The target is a SnoaL-like domain-containing protein from Cellvibrionales.

Target sequence, possibly a single domain: MKLVKIKFLILLLFQPIAHCGEPFLINESLVLDALKNFYHVLDINNYDKEKLQNIVTDDFLVFEASSKMNIDDFHSFLTHKDPNAEPLVETTWKLSDFRIYISDNSAHASYMNRGIFQHGTSLRVTVHWMESALLTNENGKLKIKFLNSNLISKNVEEFPPQPSG

Starting nanobody (VHH), numbered sequentially like the target: QVQLVESGGGLVQAGGSLRLSCAASGSISILDKIGWYRQAPGKQREVVATSKKNGDINYADSVKGRFTISRDNDKNTVDLQMNNLKPEDTADYYCRALREGGFDLLYGYWGQGTQVTVSS

This is the structural model for those sequences.
Amino acid sequence: MKLVKIKFLILLLFQPIAHCGEPFLINESLVLDALKNFYHVLDINNYDKEKLQNIVTDDFLVFEASSKMNIDDFHSFLTHKDPNAEPLVETTWKLSDFRIYISDNSAHASYMNRGIFQHGTSLRVTVHWMESALLTNENGKLKIKFLNSNLISKNVEEFPPQPSG
Amino acid sequence: QVQLVESGGGLVQAGGSLRLSCAASGSISILDKIGWYRQAPGKQREVVATSKKNGDINYADSVKGRFTISRDNDKNTVDLQMNNLKPEDTADYYCRALREGGFDLLYGYWGQGTQVTVSS
């Protein structure tokens, strides 16, 4: 009687553990990488809509300057051209002062963002924002769900010194 | 959206006057800054006079007291009245505007230019 119960317990202990996949663990390095990659995708010389779609959620939302933009609105905003204006030819972003909060399946980050935008040869714009982002895990990939940008300052330089080419 | 077309250039004798006009295809009231720039042969382009949306006006030192910039919202033009012209005022004159198109958008526009020649 005792031998049968022990054999049954041993058999139960050797059952293969079925995994439905490892849980995706969010850490600060992954959040920083996702945010830096977002601005890499937005670079004027790198951007396309499919790249953006791959790094944001289907319900992606941006609040900026009293505007509410879904992914299609944001795409239109990023790609809007005025053929009579000097074209945007170079973009640079620098992120700093991160504060990151991590939950089981999401993260929130606040940070400072400095953008530099070159228009043709005659116009350079430096912009500073305070930003916050909500990121969520989608099938083992950390995607941006929500972005809020608050303008701090904008500085416009006409006829800036050109970098040596 | 915005096109700038200059007119009023030509040949004038020293001491004479010209009036340049910049017609905008959109309303000039939406422009954050509009003004006149010039480029003499072999020189860098320089500011002559600018008018900001807030009413601020700036002139280059070389033209103060001789040139006057004015907005005409009814005609949708920005004019440069040039008096007591000197040979060193000889240049291509350009209209330029800046317009904010949203939170981080900035549009810069150039006209095609009008030639001013001041003979001695």

All structures and binding outcomes here were computed; none was measured.

Round 1 made the changes L98V and L105S in the binder's CDR3. L98 had rested against target L123, while L105 only grazed target F77 and K154. The variant scored far below the starting design, which remained the incumbent. No reliable pose emerged. Shortening L98 may have cost a hydrophobic contact, but the two changes could not be separated.

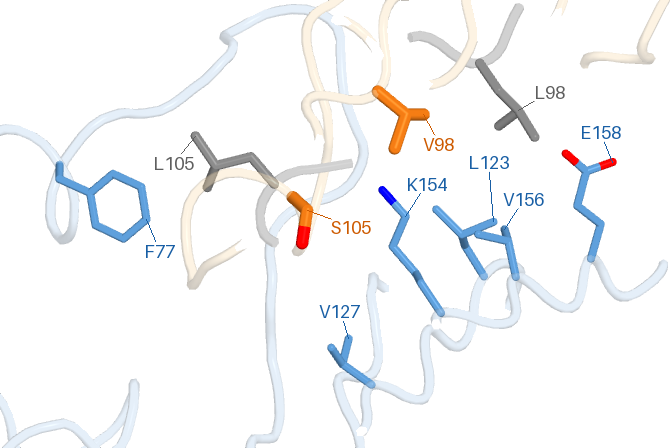
L98V and L105S with target F77, L123 and K154, showing old side chains in gray, new ones in orange and target residues in blue. The close-ups each come from a single predicted structure, whose polar contacts are dashed; the text counts only contacts that most of the models share.

Round 2 combined L106E and Y107W. Binder L106 had lain against target L123, V125 and V156, and Y107 had hydrogen-bonded to target H80 while contacting D82 and A85. Predicted affinity fell sharply, and the pair was dropped. The complex was too uncertain to show why, or whether either change was unsuitable outside this combination and this loop sequence.

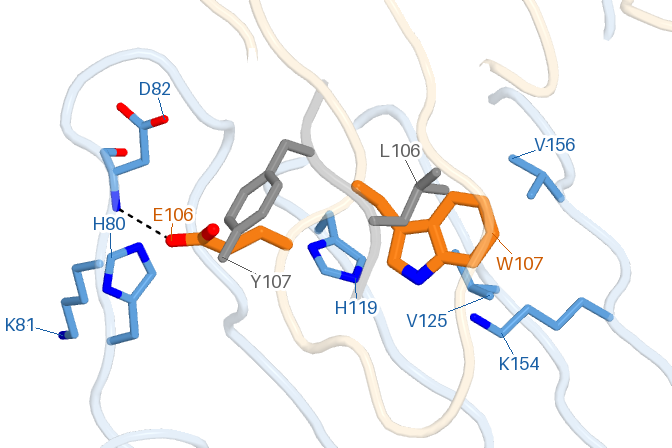
L106E and Y107W with target H80, D82, H119, V125 and V156.

Round 3 tried L98S, G108R and Y109H. L98 had touched target L123, G108 had formed a backbone-to-backbone hydrogen bond with target E86, and Y109 had hydrogen-bonded to target D82 while lying along N84 and A85. The set was predicted to be strongly deleterious and was discarded. The binder's placement became uncertain, plausibly because neighbouring anchors were disturbed together.

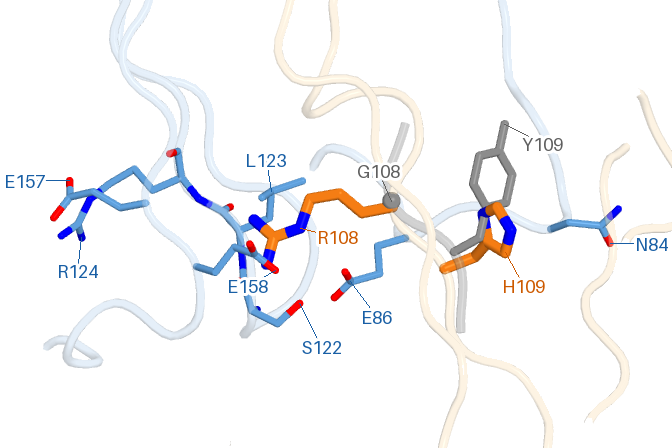
G108R and Y109H, overlaid on the incumbent's pose, with target N84, E86 and L123.

Round 4 brought R96K, G108N and Y109T. Binder R96 had formed salt bridges with target E86 and E158, while G108 and Y109 held the target's D82–E86 loop. This variant also scored far below the incumbent and was rejected, with no dependable pose. Lysine keeps the charge but lacks arginine's broad hydrogen-bonding head, and threonine lacks tyrosine's reach; either could have mattered.

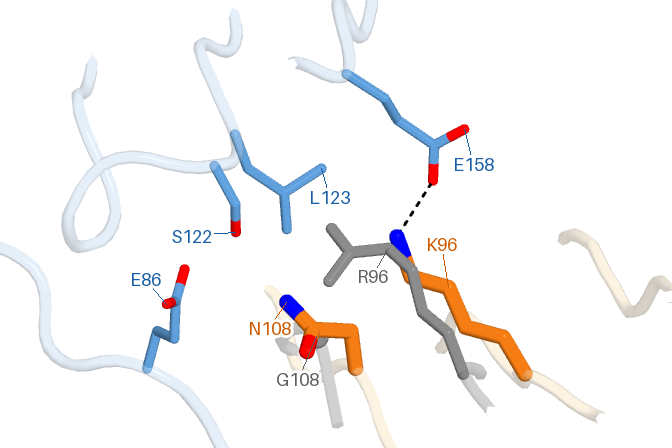
R96K and G108N with target E86, S122 and E158.

Round 5 introduced F103D and L105E. F103 had nestled among target E64, A65, M69 and F77, with L105 at the edge of F77 and K154. Predicted affinity dropped steeply, so neither was kept. No convincing complex formed. A likely cause was the exchange of hydrophobic side chains for acids near target E64, which already faced binder D104.

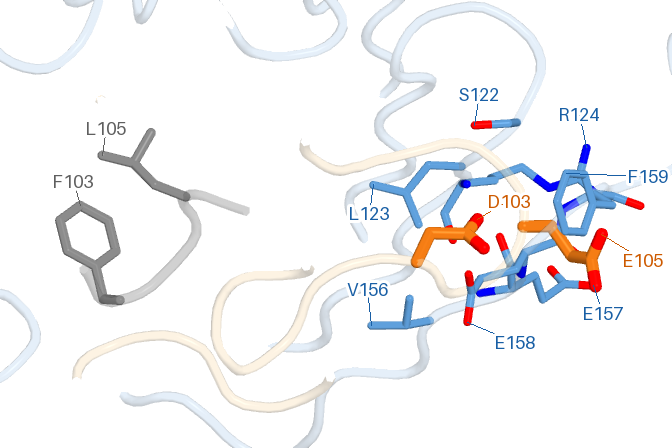
F103D and L105E, overlaid on the incumbent's pose, with target L123, R124 and E158.

Round 6 replaced binder glycines through G102E and G108Y. G102 had made no lasting target contact, whereas G108 had paired with the backbone of target E86. The result scored far below the incumbent and was set aside, its pose unresolved. Glycine permits tight approaches and unusual backbone angles, so either replacement might have distorted CDR3.

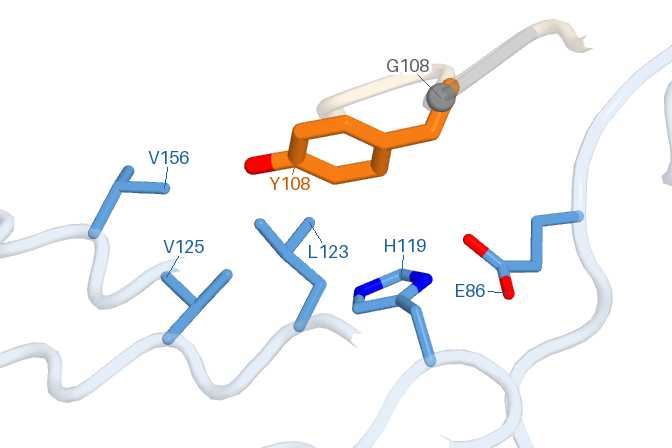
G108Y with target E86, H119 and L123.

Round 7 paired F103N with Y109K. F103 had covered the target patch around A65 and F77, and Y109 had engaged target D82, N84 and A85. The pair was predicted to be highly deleterious and went no further. No trustworthy pose remained, suggesting that a positive charge offered to the acidic loop could not make up for the lost rings.

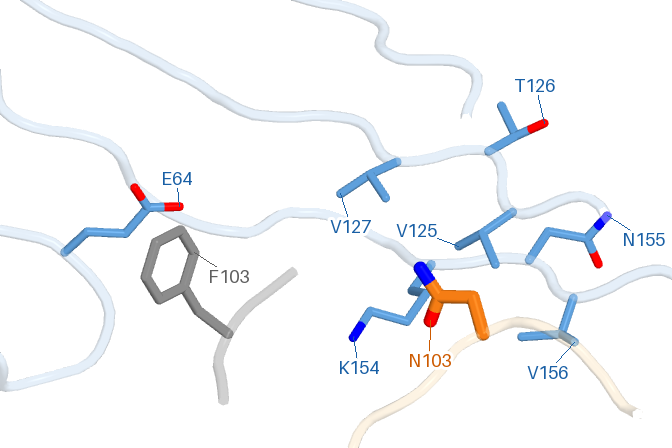
F103N, overlaid on the incumbent's pose, with target E64, V127 and K154.

Round 8 tested L106Q and Y109N. L106 had contacted target L123, V125 and V156, and Y109 had bonded to target D82. Predicted affinity fell a long way, and the incumbent stood. The variant had no well-defined pose. Amides can hydrogen-bond, but asparagine was probably too short to reproduce the tyrosine's contacts; the glutamine's share was unknown.

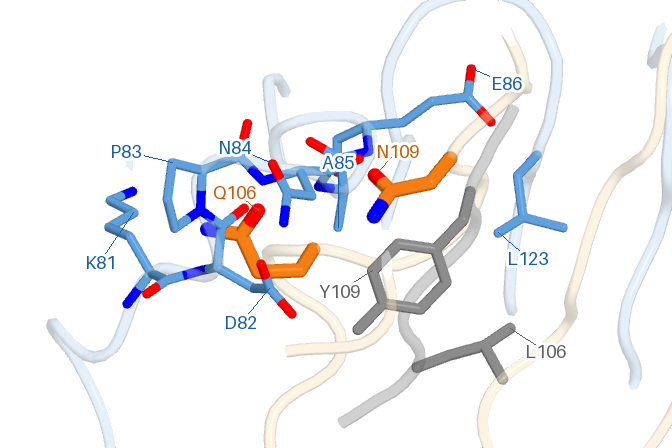
L106Q and Y109N, overlaid on the incumbent's pose, with target D82, N84, A85 and L123.

Round 9 made K33S in CDR1 alongside L98G. K33 had formed a salt bridge with target E158, and L98 had leaned on target L123. The variant scored far below the incumbent and was not retained. It could not be placed with confidence, perhaps because both a charge pair and a hydrophobic contact had been removed.

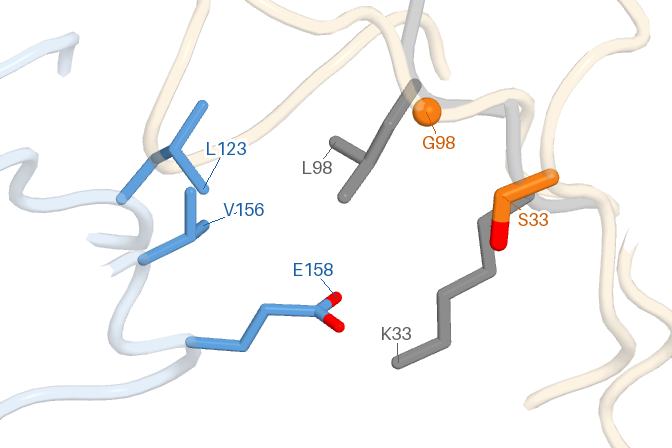
K33S and L98G, overlaid on the incumbent's pose, with target L123, V156 and E158.

Round 10 combined R96K with G102N. R96 had bridged target E86 and E158, while G102 had no stable partner. Although chemically modest, the pair was predicted to be strongly deleterious and was rejected. With no credible pose, weaker charge pairing and an altered CDR3 turn both remained possible explanations.

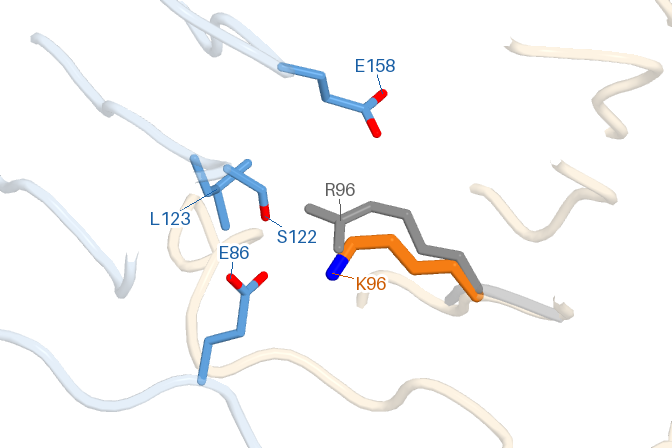
R96K, overlaid on the incumbent's pose, with target E86 and E158.

Round 11 tried F103Y, G108W and Y109N. F103 had sat against target A65 and F77, and G108 and Y109 against the target's D82–E86 loop. Predicted affinity again fell steeply, leaving the incumbent in place. The pose was unreliable. Tryptophan may have crowded the backbone pairing at 108, but the accompanying changes prevented assigning blame.

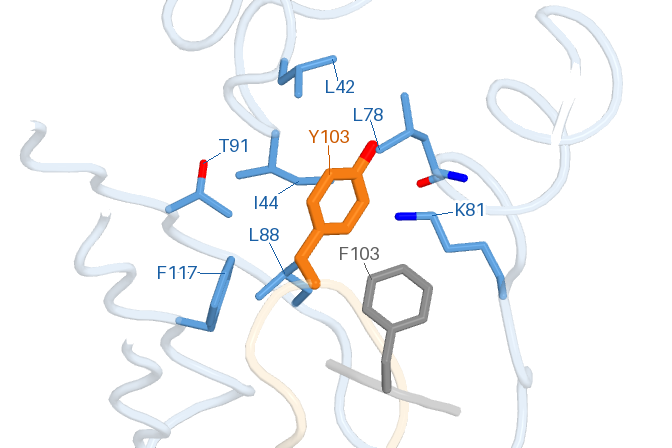
F103Y, overlaid on the incumbent's pose, with target L78, K81 and F117.

Round 12 joined R96K to L106N. R96 had paired with target E86 and E158, and L106 had covered target L123, V125 and V156. The variant scored below the incumbent and was dropped. In a shifted pose, K96 kept the salt bridge to E158 but not to E86. N106 moved to target A85 and D82, hydrogen-bonding to the latter's backbone, while binder Y107 left target H80 for H119, V125 and K154. Arginine thus seemed better suited to spanning the acids, though the rearrangement may also have contributed.

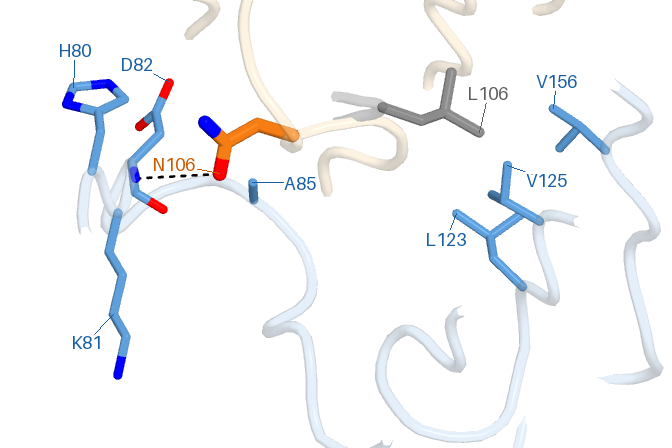
L106N with target D82, A85, L123, V125 and V156.

Round 13 made E100D, D104G and Y107W. E100 had only brushed target K154, D104 had sat near the like-charged target E64, and Y107 had hydrogen-bonded to target H80. Predicted affinity rose, and this variant became the incumbent. D100 formed a salt bridge with K154, G104 lightly touched E64 and a largely hydrophobic target patch including F117, V127 and W129, and W107 lay against target A85 and H119. Relief of charge repulsion and the new ion pair were plausible reasons, although no change was isolated.

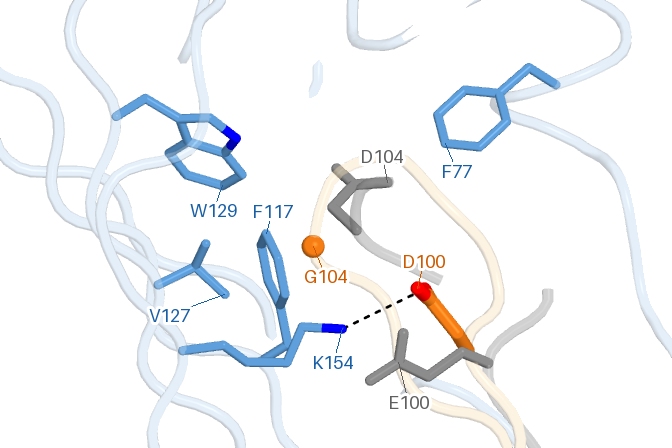
E100D and D104G with target F77, F117, V127, W129 and K154.

Round 14 applied L105G and L106E. In the new incumbent, L105 had packed against target F77 and F117, while L106 had touched target V125 and V156 and made a backbone hydrogen bond to H119. The pair was predicted to be beneficial and was carried forward. G105 hydrogen-bonded through its backbone to target K154. E106 kept the leucine's contacts and added a salt bridge to K154. Elsewhere, binder R96 gained a hydrogen bond to the backbone of target S122, and binder L98 reached target E158.

Glutamate apparently served both purposes, its methylenes against the valines and its charge toward the lysine. The same E106 and W107 had scored far below the start in round 2, so context mattered. Removing the nearby acid at 104 or freeing the backbone with glycines may have made the difference.

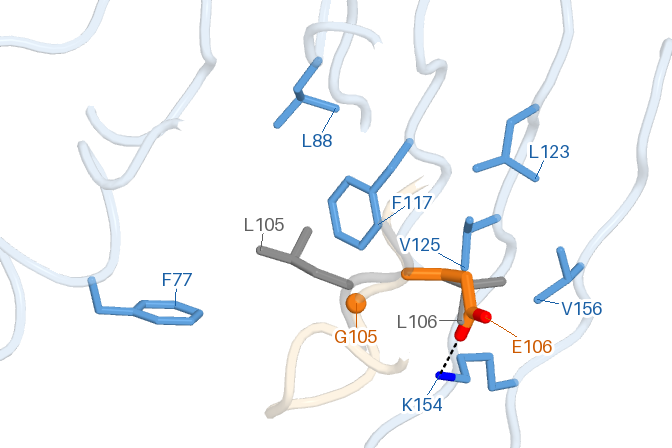
L105G and L106E with target F77, F117, V125, K154 and V156.

Round 15 tested D56T in CDR2 with G101V in CDR3. D56 had made no persistent target contact, and G101 had skimmed target F77. The variant scored above the incumbent and replaced it. Neither new residue held a steady contact. Binder V2 gained a backbone hydrogen bond to target D82, W107 reached target H80, and R45 traded target F159 for P161, while Y37 lost packing against target E158 and F159. These shifts did not clearly explain the gain.

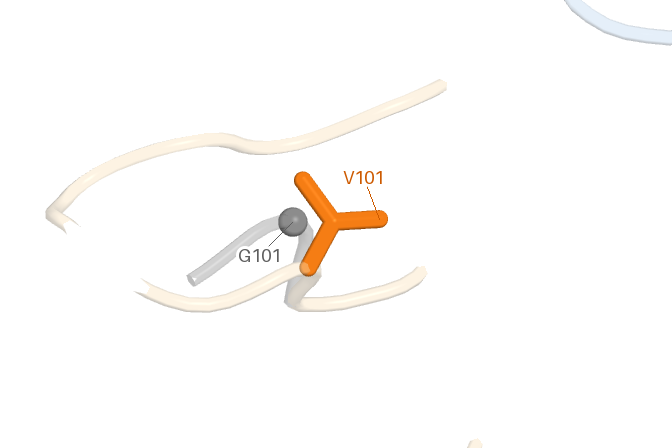
G101V, with no target residue close enough to be drawn.

That design was the best overall. Carrying D56T, E100D, G101V, D104G, L105G, L106E and Y107W, it scored far above the start, with a confidently predicted interface.

Final sequence: QVQLVESGGGLVQAGGSLRLSCAASGSISILDKIGWYRQAPGKQREVVATSKKNGTINYADSVKGRFTISRDNDKNTVDLQMNNLKPEDTADYYCRALRDVGFGGEWGYWGQGTQVTVSS

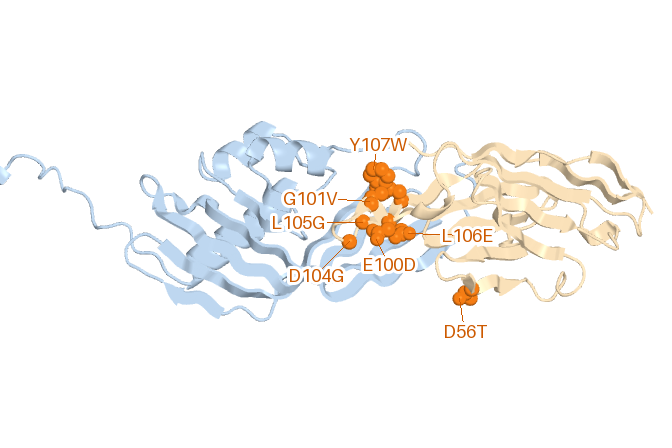
The final complex, with the target pale blue, the binder pale orange and side chains differing from the start as orange spheres.

The predictions favor a binder that answers this target's charges locally. Target E86 and E158 suited arginine at binder position 96, with K33 and Y37 also engaging E158. Target K154 suited acids at 100 and 106, whereas the approach to E64 favored glycine at 104. A flexible glycine at 105 also let the backbone engage K154.

Packing favored phenylalanine at binder 103 against target A65 and F77, and leucine at 98 against L123. Along the target's H80–E86 stretch, the preferred arrangement was a large aromatic at 107, glycine at 108 for backbone pairing and tyrosine at 109, supported by the binder's N-terminus and W110.

The predictions argue against acids at 103 or 104, shortening L98, substituting lysine for R96, and replacing G102, G108 or Y109. Because every round combined changes, these cautions rest on groups of substitutions, and a change disfavored in one CDR3 sequence may suit another.